The target is adenine phosphoribosyltransferase from Acidothermus cellulolyticus.

Target sequence: MPPADIGELVAAHIRDIPDYPSPGIVFKDITPLLAEPAVFAAVVDALVRDYQHGTVDKVVGIEARGFIVAAPVAYHLGAGFVPMRKKGKLPYRTLETSYALEYGTATIEVHVDAFRPGDRVLVVDDVLATGGTAAAALELIDQASAKAVGLSFLIELSALGGRSRLPASMVRSLLRV

Starting minibinder: SPKEEEDIRIISIATVETKGKGDKEKRRILKKAIAGIKELFKEQKYMMKLVAKMERLLKKGRFKEIEKIMQALAFFAAL

Here is the predicted structure of the unmutated complex.
């Protein structure tokens, strides 16, 4: 049984909502993908496919929708889950980025004790846009003396060129639009 | 919300109404949108690379590629 490739499966379970939140925008709603058990399982399986169990120490999810996908990936890999959130959202002591995000001065943070030196870290998020948030996540991992081993995304917005901002060999996307 | 204001501004600028327009009018609409993005992000290195790309596309008359970039920006700001 070769199923439809994972990109086709993802595309088939994304709901296009025209004119949301305003006229001229087509919002891509992933909730049908998340709600269908077999599809959600296939997506998680595809996101973990290139990583052997026990070879990733931490999986980073970026708020807020990235948490939804990153947490089950961490579970399947036998890794810990680490949230990264916008400045001011995490309690306790944090490291913060030196980058501006995609379009603003907002920063992201991670707990100072989220990583041990040398941790092998996979970054998982739902959308790769201009790459600013992903680049900021890599900066935080580097500041913590951990090692990023990959970045995986559900959807890549190719027109925004975010892949070129990141180490190309590390970027995986299930659906490129 | 400063973040919400930035999202709203991006959505407003990047929502271009080019459907059914001739090339001269499309060029005018897209030039204005690119200028708006440029002004909003003039101090952000990677956004300015995207602006430069759109300016080159505009010069070549490749309007659909600019529209695709604008749609992607608006979609991401709406997340």
């Amino acid at each position: 049984m070769p199923p439809a490739d994972i990109g086709e499966l993802v595309a088939a379970h994304i709901r296009d909502i025209p004119d949301y939140p305003s006229p001229g925008i087509v919002f891509k709603d992933i909730t049908p993908l998340l709600a269908e058990p077999a599809v959600f399982a296939a997506v998680v399986d595809a996101l973990v496919r290139d990583y052997q169990h026990g070879t990733v120490d931490k999986v980073v999810g970026i708020e807020a929708r990235g948490f939804i996908v990153a947490a089950p990936v961490a579970y399947h890999l036998g890794a810990g889950f680490v949230p990264m959130r916008k400045k001011g959202k995490l309690p306790y002591r944090t490291l913060e980025t030196s980058y501006a995000l995609e379009y603003g001065t907002a920063t992201i943070e991670v707990h100072v004790d989220a990583f041990r030196p040398g941790d092998r870290v996979l970054v998982v998020d739902d959308v790769l846009a201009t790459g600013g948030t992903a680049a900021a996540a890599l900066e935080l991992i580097d500041q913590a003396s951990a090692k990023a081993v990959g970045l995986s995304f559900l959807i890549e917005l190719s027109a925004l060129g975010g892949r070129s901002r990141l180490p190309a060999s590390m970027v995986r996307s299930l659906l490129r639009v | 919300s400063p973040k919400e204001e930035e999202d709203i501004r991006i959505i407003s600028i990047a929502t271009v109404e080019t459907k059914g327009k001739g090339d001269k009018e499309k060029r005018r609409i897209l030039k204005k949108a690119i200028a708006g993005i440029k002004e909003l992000f003039k101090e952000q290195k990677y956004m300015m690379k995207l602006v430069a790309k759109m300016e080159r596309l505009l010069k070549k008359g490749r309007f659909k590629e600019i529209e695709k970039i604008m749609q992607a920006l608006a979609f991401f700001a709406a997340l």

All structures and effects described here are computed, and none is confirmed by experiment.

Trial 1 makes E4K and T15S in the binder's first helix. E4 has no lasting contact, while T15 rests on target G24. The predicted hold on the target is tighter, and the variant becomes the template, the best design so far. S15 loses the contact and K4 sits near the like-charged target K86, so neither explains the gain directly. It may come from elsewhere: binder K3 now meets target P21 and F27, and binder A78 forms a backbone hydrogen bond with target K28.

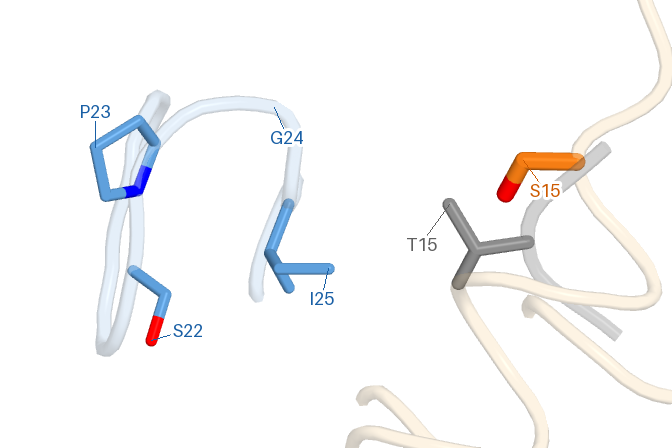
T15S, with the old side chain gray, the new one orange and target S22, P23, G24 and I25 blue. The close-ups each come from a single predicted structure, whose polar contacts are dashed; the text follows the consensus of the predictions, so the two can differ.

Trial 2 tries K3A and L79V. K3 lies against target P21 and F27, and the terminal L79 against target K28 and V127. The variant is predicted to bind far worse than the template. It cannot be placed reliably, perhaps because the shorter side chains no longer reach their partners.

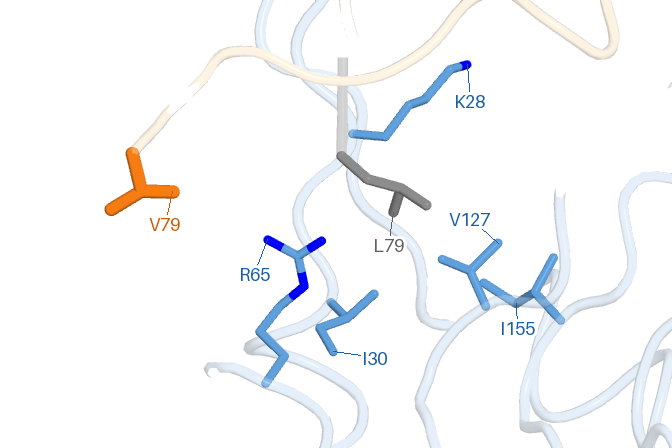
L79V overlaid on the template's pose, near target K28, R65 and V127.

Trial 3 pairs L50Y with L79D. L50, in helix 3, grazes target A159 and L160, and L79 touches target K28 and V127. Predicted binding decreases sharply. No dependable pose emerges; a charged aspartate plausibly suits the nonpolar target V127 poorly.

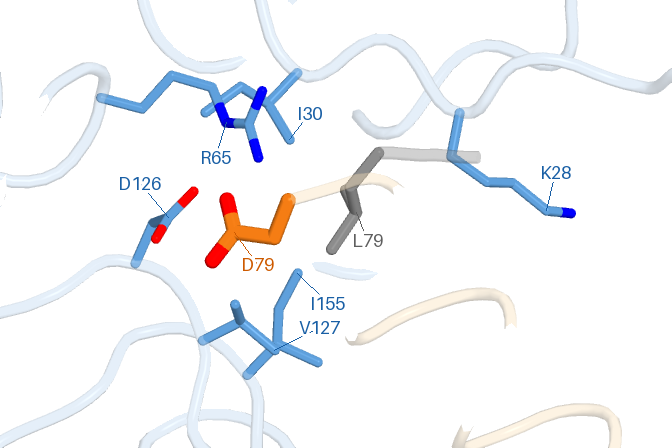
L79D overlaid on the template's pose, near target K28, R65, D126 and V127.

Trial 4 combines K3F, F75W and A78Q. K3 touches target P21 and F27. In helix 4, F75 covers target K28, I155 and L157, and A78 meets target F27 and K28. The modelled hold is looser. Yet F3 adds target Y20, W75 adds target I14 and V177, and Q78 hydrogen-bonds to the target K28 backbone. Lost packing of binder positions 78 and 79 against that lysine may outweigh these gains.

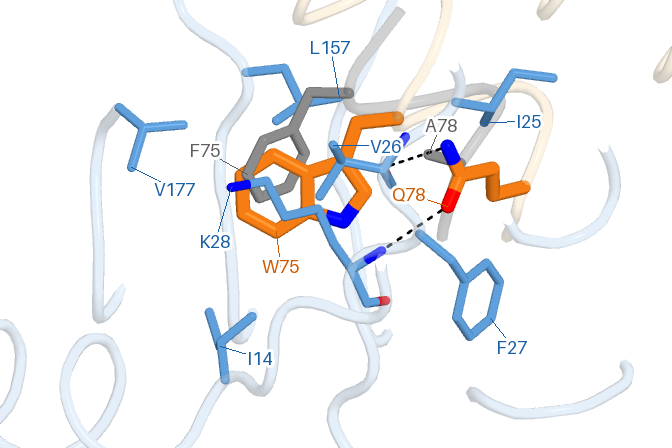
F75W and A78Q among target I14, F27, K28, L157 and V177.

Trial 5 makes Y46W, F75I and A78E. Y46, in helix 3, leans on target R165, while F75 and A78 cover the patch around target K28. The variant is expected to bind worse than the template. Its placement is uncertain, so contacts cannot explain the loss.

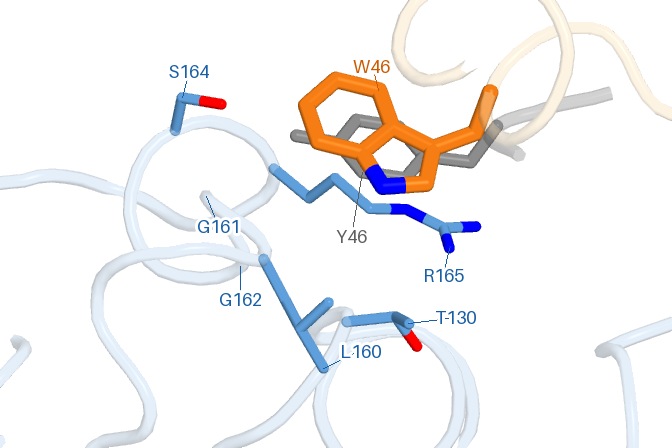
Y46W beside target T130, L160 and R165.

Trial 6 tries F76V and L79N. F76, in helix 4, spans target E102, Y103, V127, A129 and L157, and L79 meets target K28 and V127. Computed binding decreases. The binder shifts, with V76 keeping only target E102 and Y103 and N79 moving to target F27. Neither now covers target V127, a likely cost in nonpolar packing.

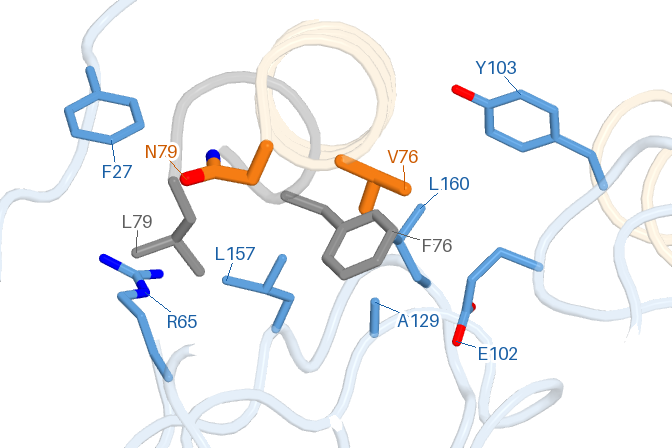
F76V and L79N with target F27, R65, E102 and Y103.

Trial 7 combines Q44E, Y46H and F76H. Loop residue Q44 hydrogen-bonds to the target G104 backbone, Y46 touches target R165, and F76 reaches from target E102 to L157. The predicted hold is much looser. No reliable pose results; the smaller, polar histidines may fill these sites poorly.

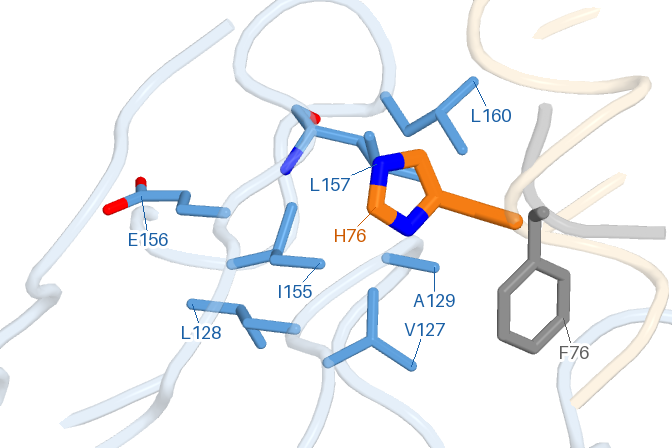
F76H overlaid on the template's pose, near target V127, A129 and L157.

Trial 8 makes K3T, I10M and A78V. K3 contacts target P21 and F27, I10 target Y103, and A78 target F27 and K28. The variant is modelled as a far worse binder than the template. Its position is unresolved, though a branched valine could crowd the close approach of the backbones at target K28.

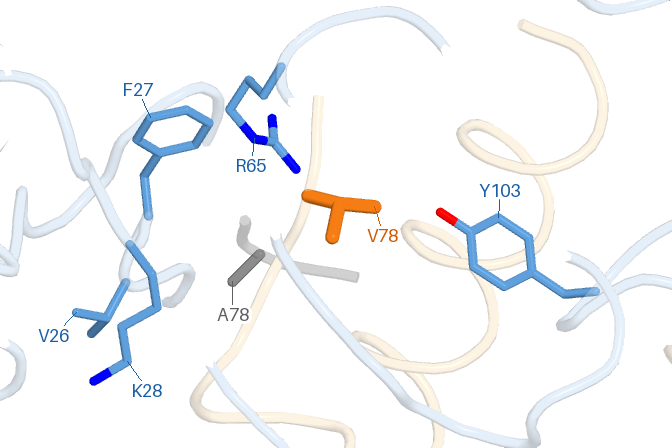
A78V overlaid on the template's pose, near target V26, F27 and K28.

Trial 9 combines Q44E, Y46F and F76K. Again, Q44 bonds to target G104, Y46 touches target R165, and F76 reaches from target E102 to L157. Predicted binding increases greatly, and all three mutations enter the template. In a shifted pose, E44 lies against target E102 and Y103 and hydrogen-bonds to the latter's backbone. F46 meets target T130 as well as R165, and K76 rests on target A129. Lysine may suit this site by offering a long nonpolar stem and a positive charge near target E102. No mutation is isolated, but trial 7 shows that Q44E does not guarantee a gain.

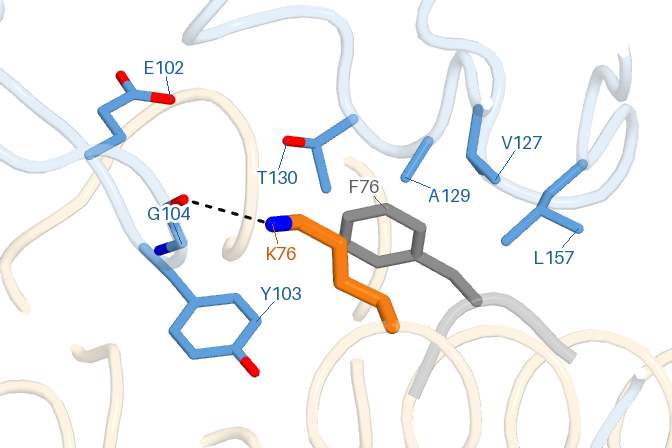
F76K among target E102, Y103, V127 and A129.

Trial 10 tries I10F, I11N and L79V. In helix 1, I10 touches target Y103 and I11 target P21. L79 now contacts target F27, R65 and V127, its backbone hydrogen-bonding to the arginine. The computed hold is far looser. The binder has no trustworthy placement, possibly because positions 11 and 79 give up nonpolar surface.

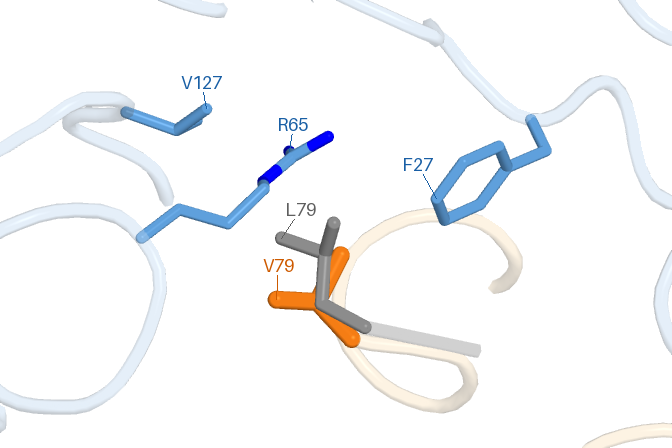
L79V beside target F27, R65 and V127.

Trial 11 pairs E17G with I69P. E17, in helix 1, touches target P23, and I69, in helix 4, target A159. The variant is predicted to bind far more weakly than the template. No clear pose emerges. Glycine and proline both tend to destabilize helices, so the fold itself may suffer.

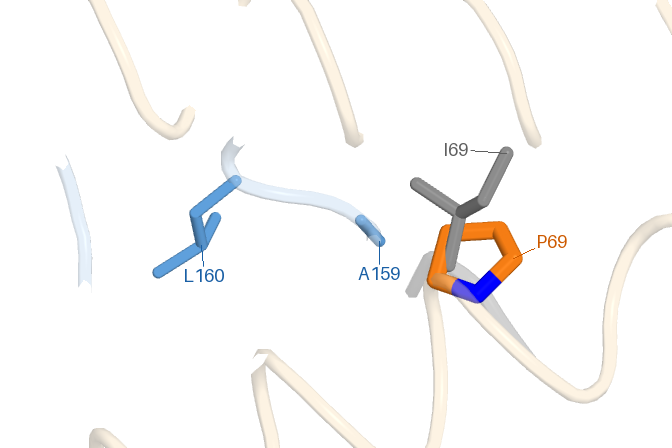
I69P beside target A159 and L160.

Trial 12 makes F46V, L73V and A77L. F46 meets target T130 and R165; in helix 4, L73 rests on target L160 and A77 brushes target Y103. Expected binding falls steeply. The pose is uncertain, but the valines may leave gaps while the leucine crowds target Y103.

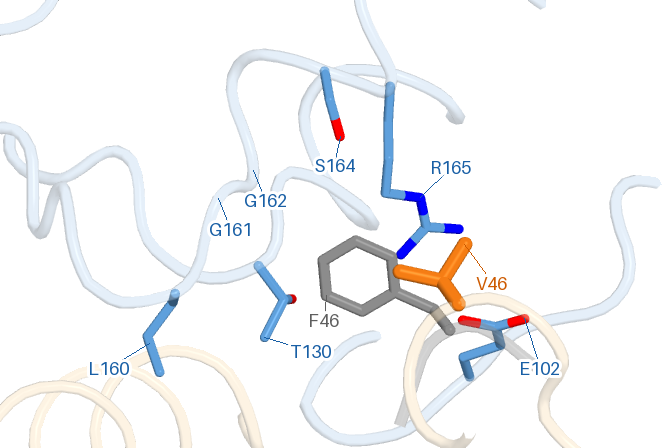
F46V overlaid on the template's pose, near target T130, L160 and R165.

Trial 13 combines I11L, Q71L and F75L. I11 touches target P21, and F75 target F27, K28 and L157. Q71, in helix 4, lies along target I25 and V26, hydrogen-bonding to the valine's backbone. The modelled hold is much looser. No dependable placement is found. A leucine side chain can supply neither that hydrogen bond nor an aromatic face, and either loss could matter.

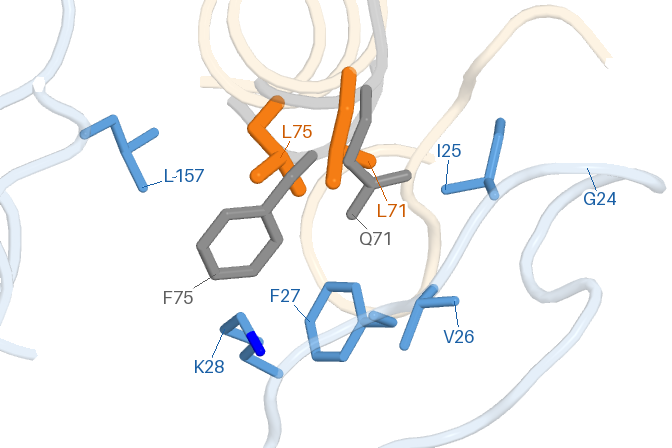
F75L and Q71L overlaid on the template's pose, near target I25, V26, F27 and L157.

Trial 14 tries I10W and F46Q. I10 sits on target Y103, and F46 on target T130 and R165. The variant is expected to be a far worse binder than the template. Its contacts are unresolved; tryptophan may be too bulky, or glutamine a poor substitute for the ring.

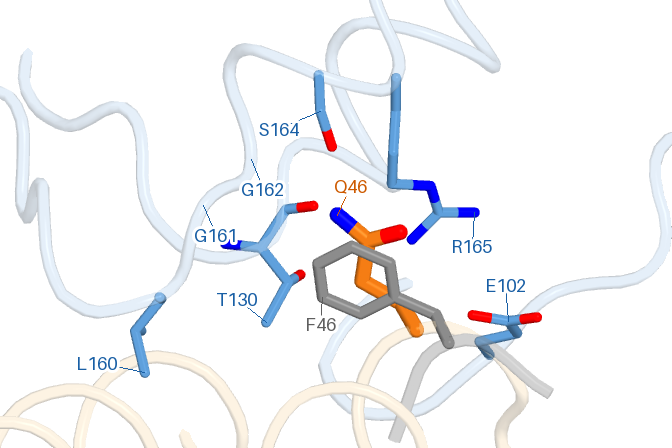
F46Q overlaid on the template's pose, near target T130 and R165.

Trial 15 makes I11V, E44L and L73F. I11 contacts target P21, E44 target E102 and Y103, and L73 target L160. Predicted binding shows a large decrease. With no reliable pose, the lost polar side chain at binder position 44 and the added bulk at 73 are only candidate causes.

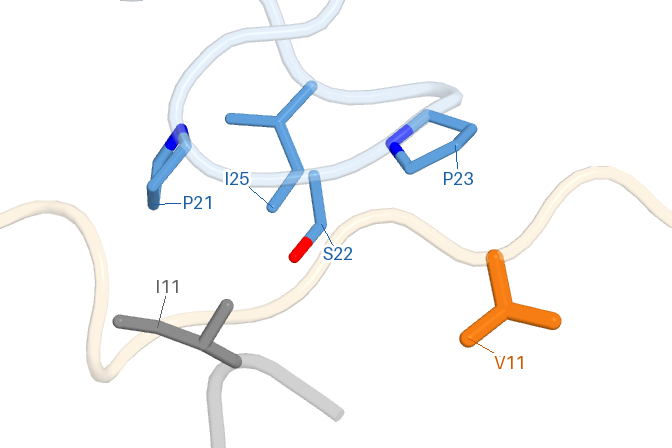
I11V overlaid on the template's pose, near target P21, P23 and I25.

Trial 16 pairs F46Q with I69V. F46 touches target T130 and R165, and I69 target A159. The computed hold is far looser. The binder cannot be placed with confidence. Since I69V is conservative and trials 12 and 14 also remove F46, loss of the ring is a plausible cause, though it is not tested alone.

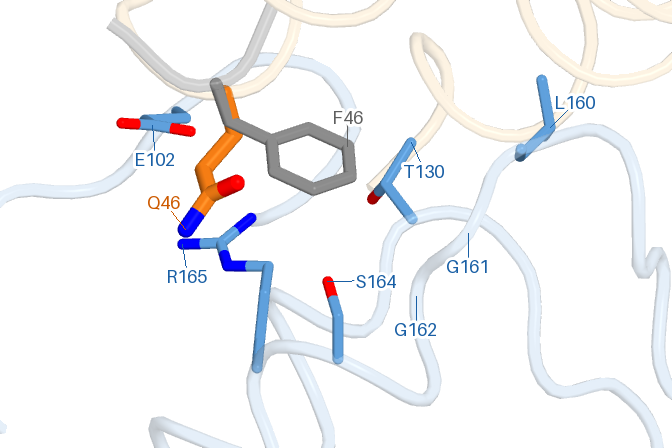
F46Q overlaid on the template's pose, near target T130, L160 and R165.

Trial 17 tries D7L and A33S. D7, in helix 1, hydrogen-bonds to target Y103, while A33, in helix 2, has no lasting contact. The variant is predicted to bind better than the template and replaces it. L7 lies against target Y103, and S33 stays out of the interface. Helix 1 also trades contacts, with binder I8 taking over target P21 and binder I11 moving to target I25. Nonpolar packing on the tyrosine ring may help, although the two mutations are not separated.

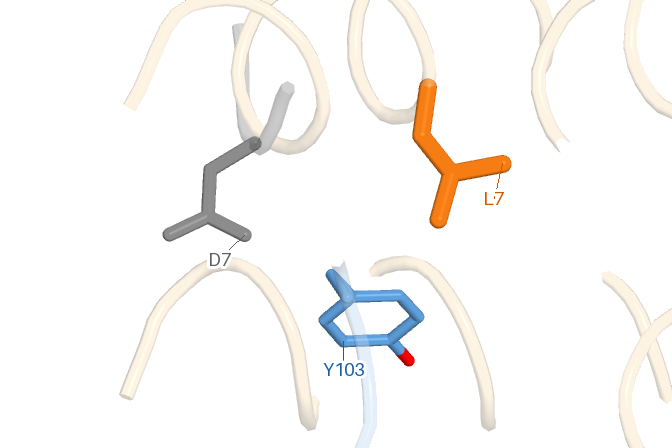
D7L beside target Y103, with the previous binder overlaid on the new pose.

Trial 18 makes L7W and K76V. L7 touches target Y103, and K76 now meets target E102, Y103 and A129. Predicted binding decreases greatly. W7 reaches target E102 and Y103, while V76 keeps target E102 and A129 but loses the tyrosine. Removing the positive charge beside that glutamate may be costly, or the tryptophan may disturb helix 1, where binder I11 leaves target I25.

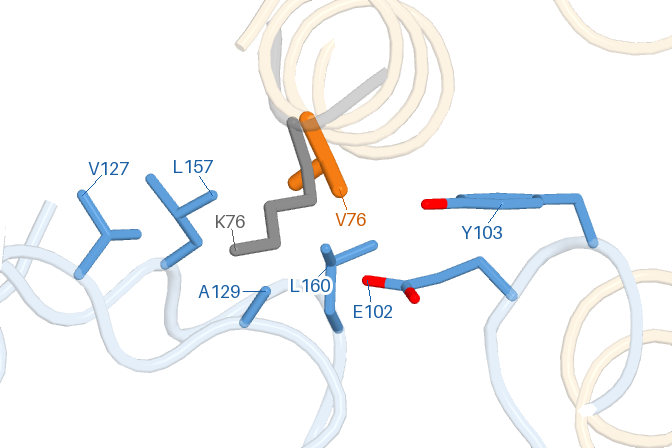
K76V among target E102, Y103 and A129.

The best design is that of trial 17, which carries E4K, D7L, T15S, A33S, Q44E, Y46F and F76K and is predicted to bind far better than the start.

Final sequence: SPKKEELIRIISIASVETKGKGDKEKRRILKKSIAGIKELFKEEKFMMKLVAKMERLLKKGRFKEIEKIMQALAFKAAL

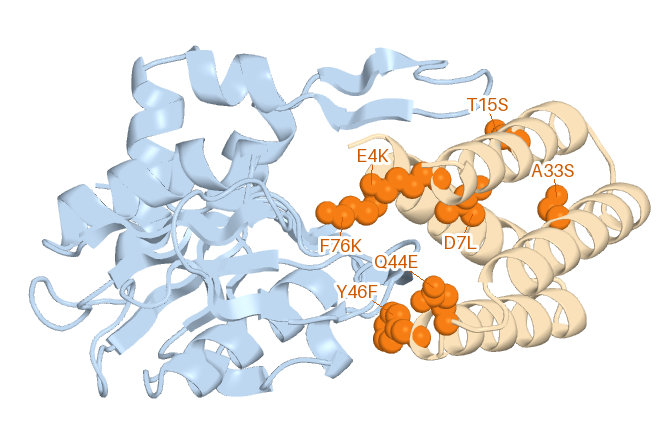
The final complex, with the target pale blue, the binder pale orange and the mutated side chains as orange spheres.

The predictions favor a binder that lays helix 4 across the target's nonpolar patches: binder I69, A72 and L73 over target L157, A159 and L160, and binder F75, a small A78 and a full-length L79 around target F27. Binder S12, S15 and Q71 add hydrogen bonds to the target backbone between P23 and V26. The favored design also has leucine at binder position 7 against target Y103, phenylalanine at 46 against target T130 and R165, and lysine at 76 beside target E102.

The predictions disfavor shorter or polar residues at binder position 79, larger ones at 78, valine or histidine at 76, replacing F46 or F75, and helix breakers at the interface. Because every trial changes several residues, these preferences for single positions remain inferences.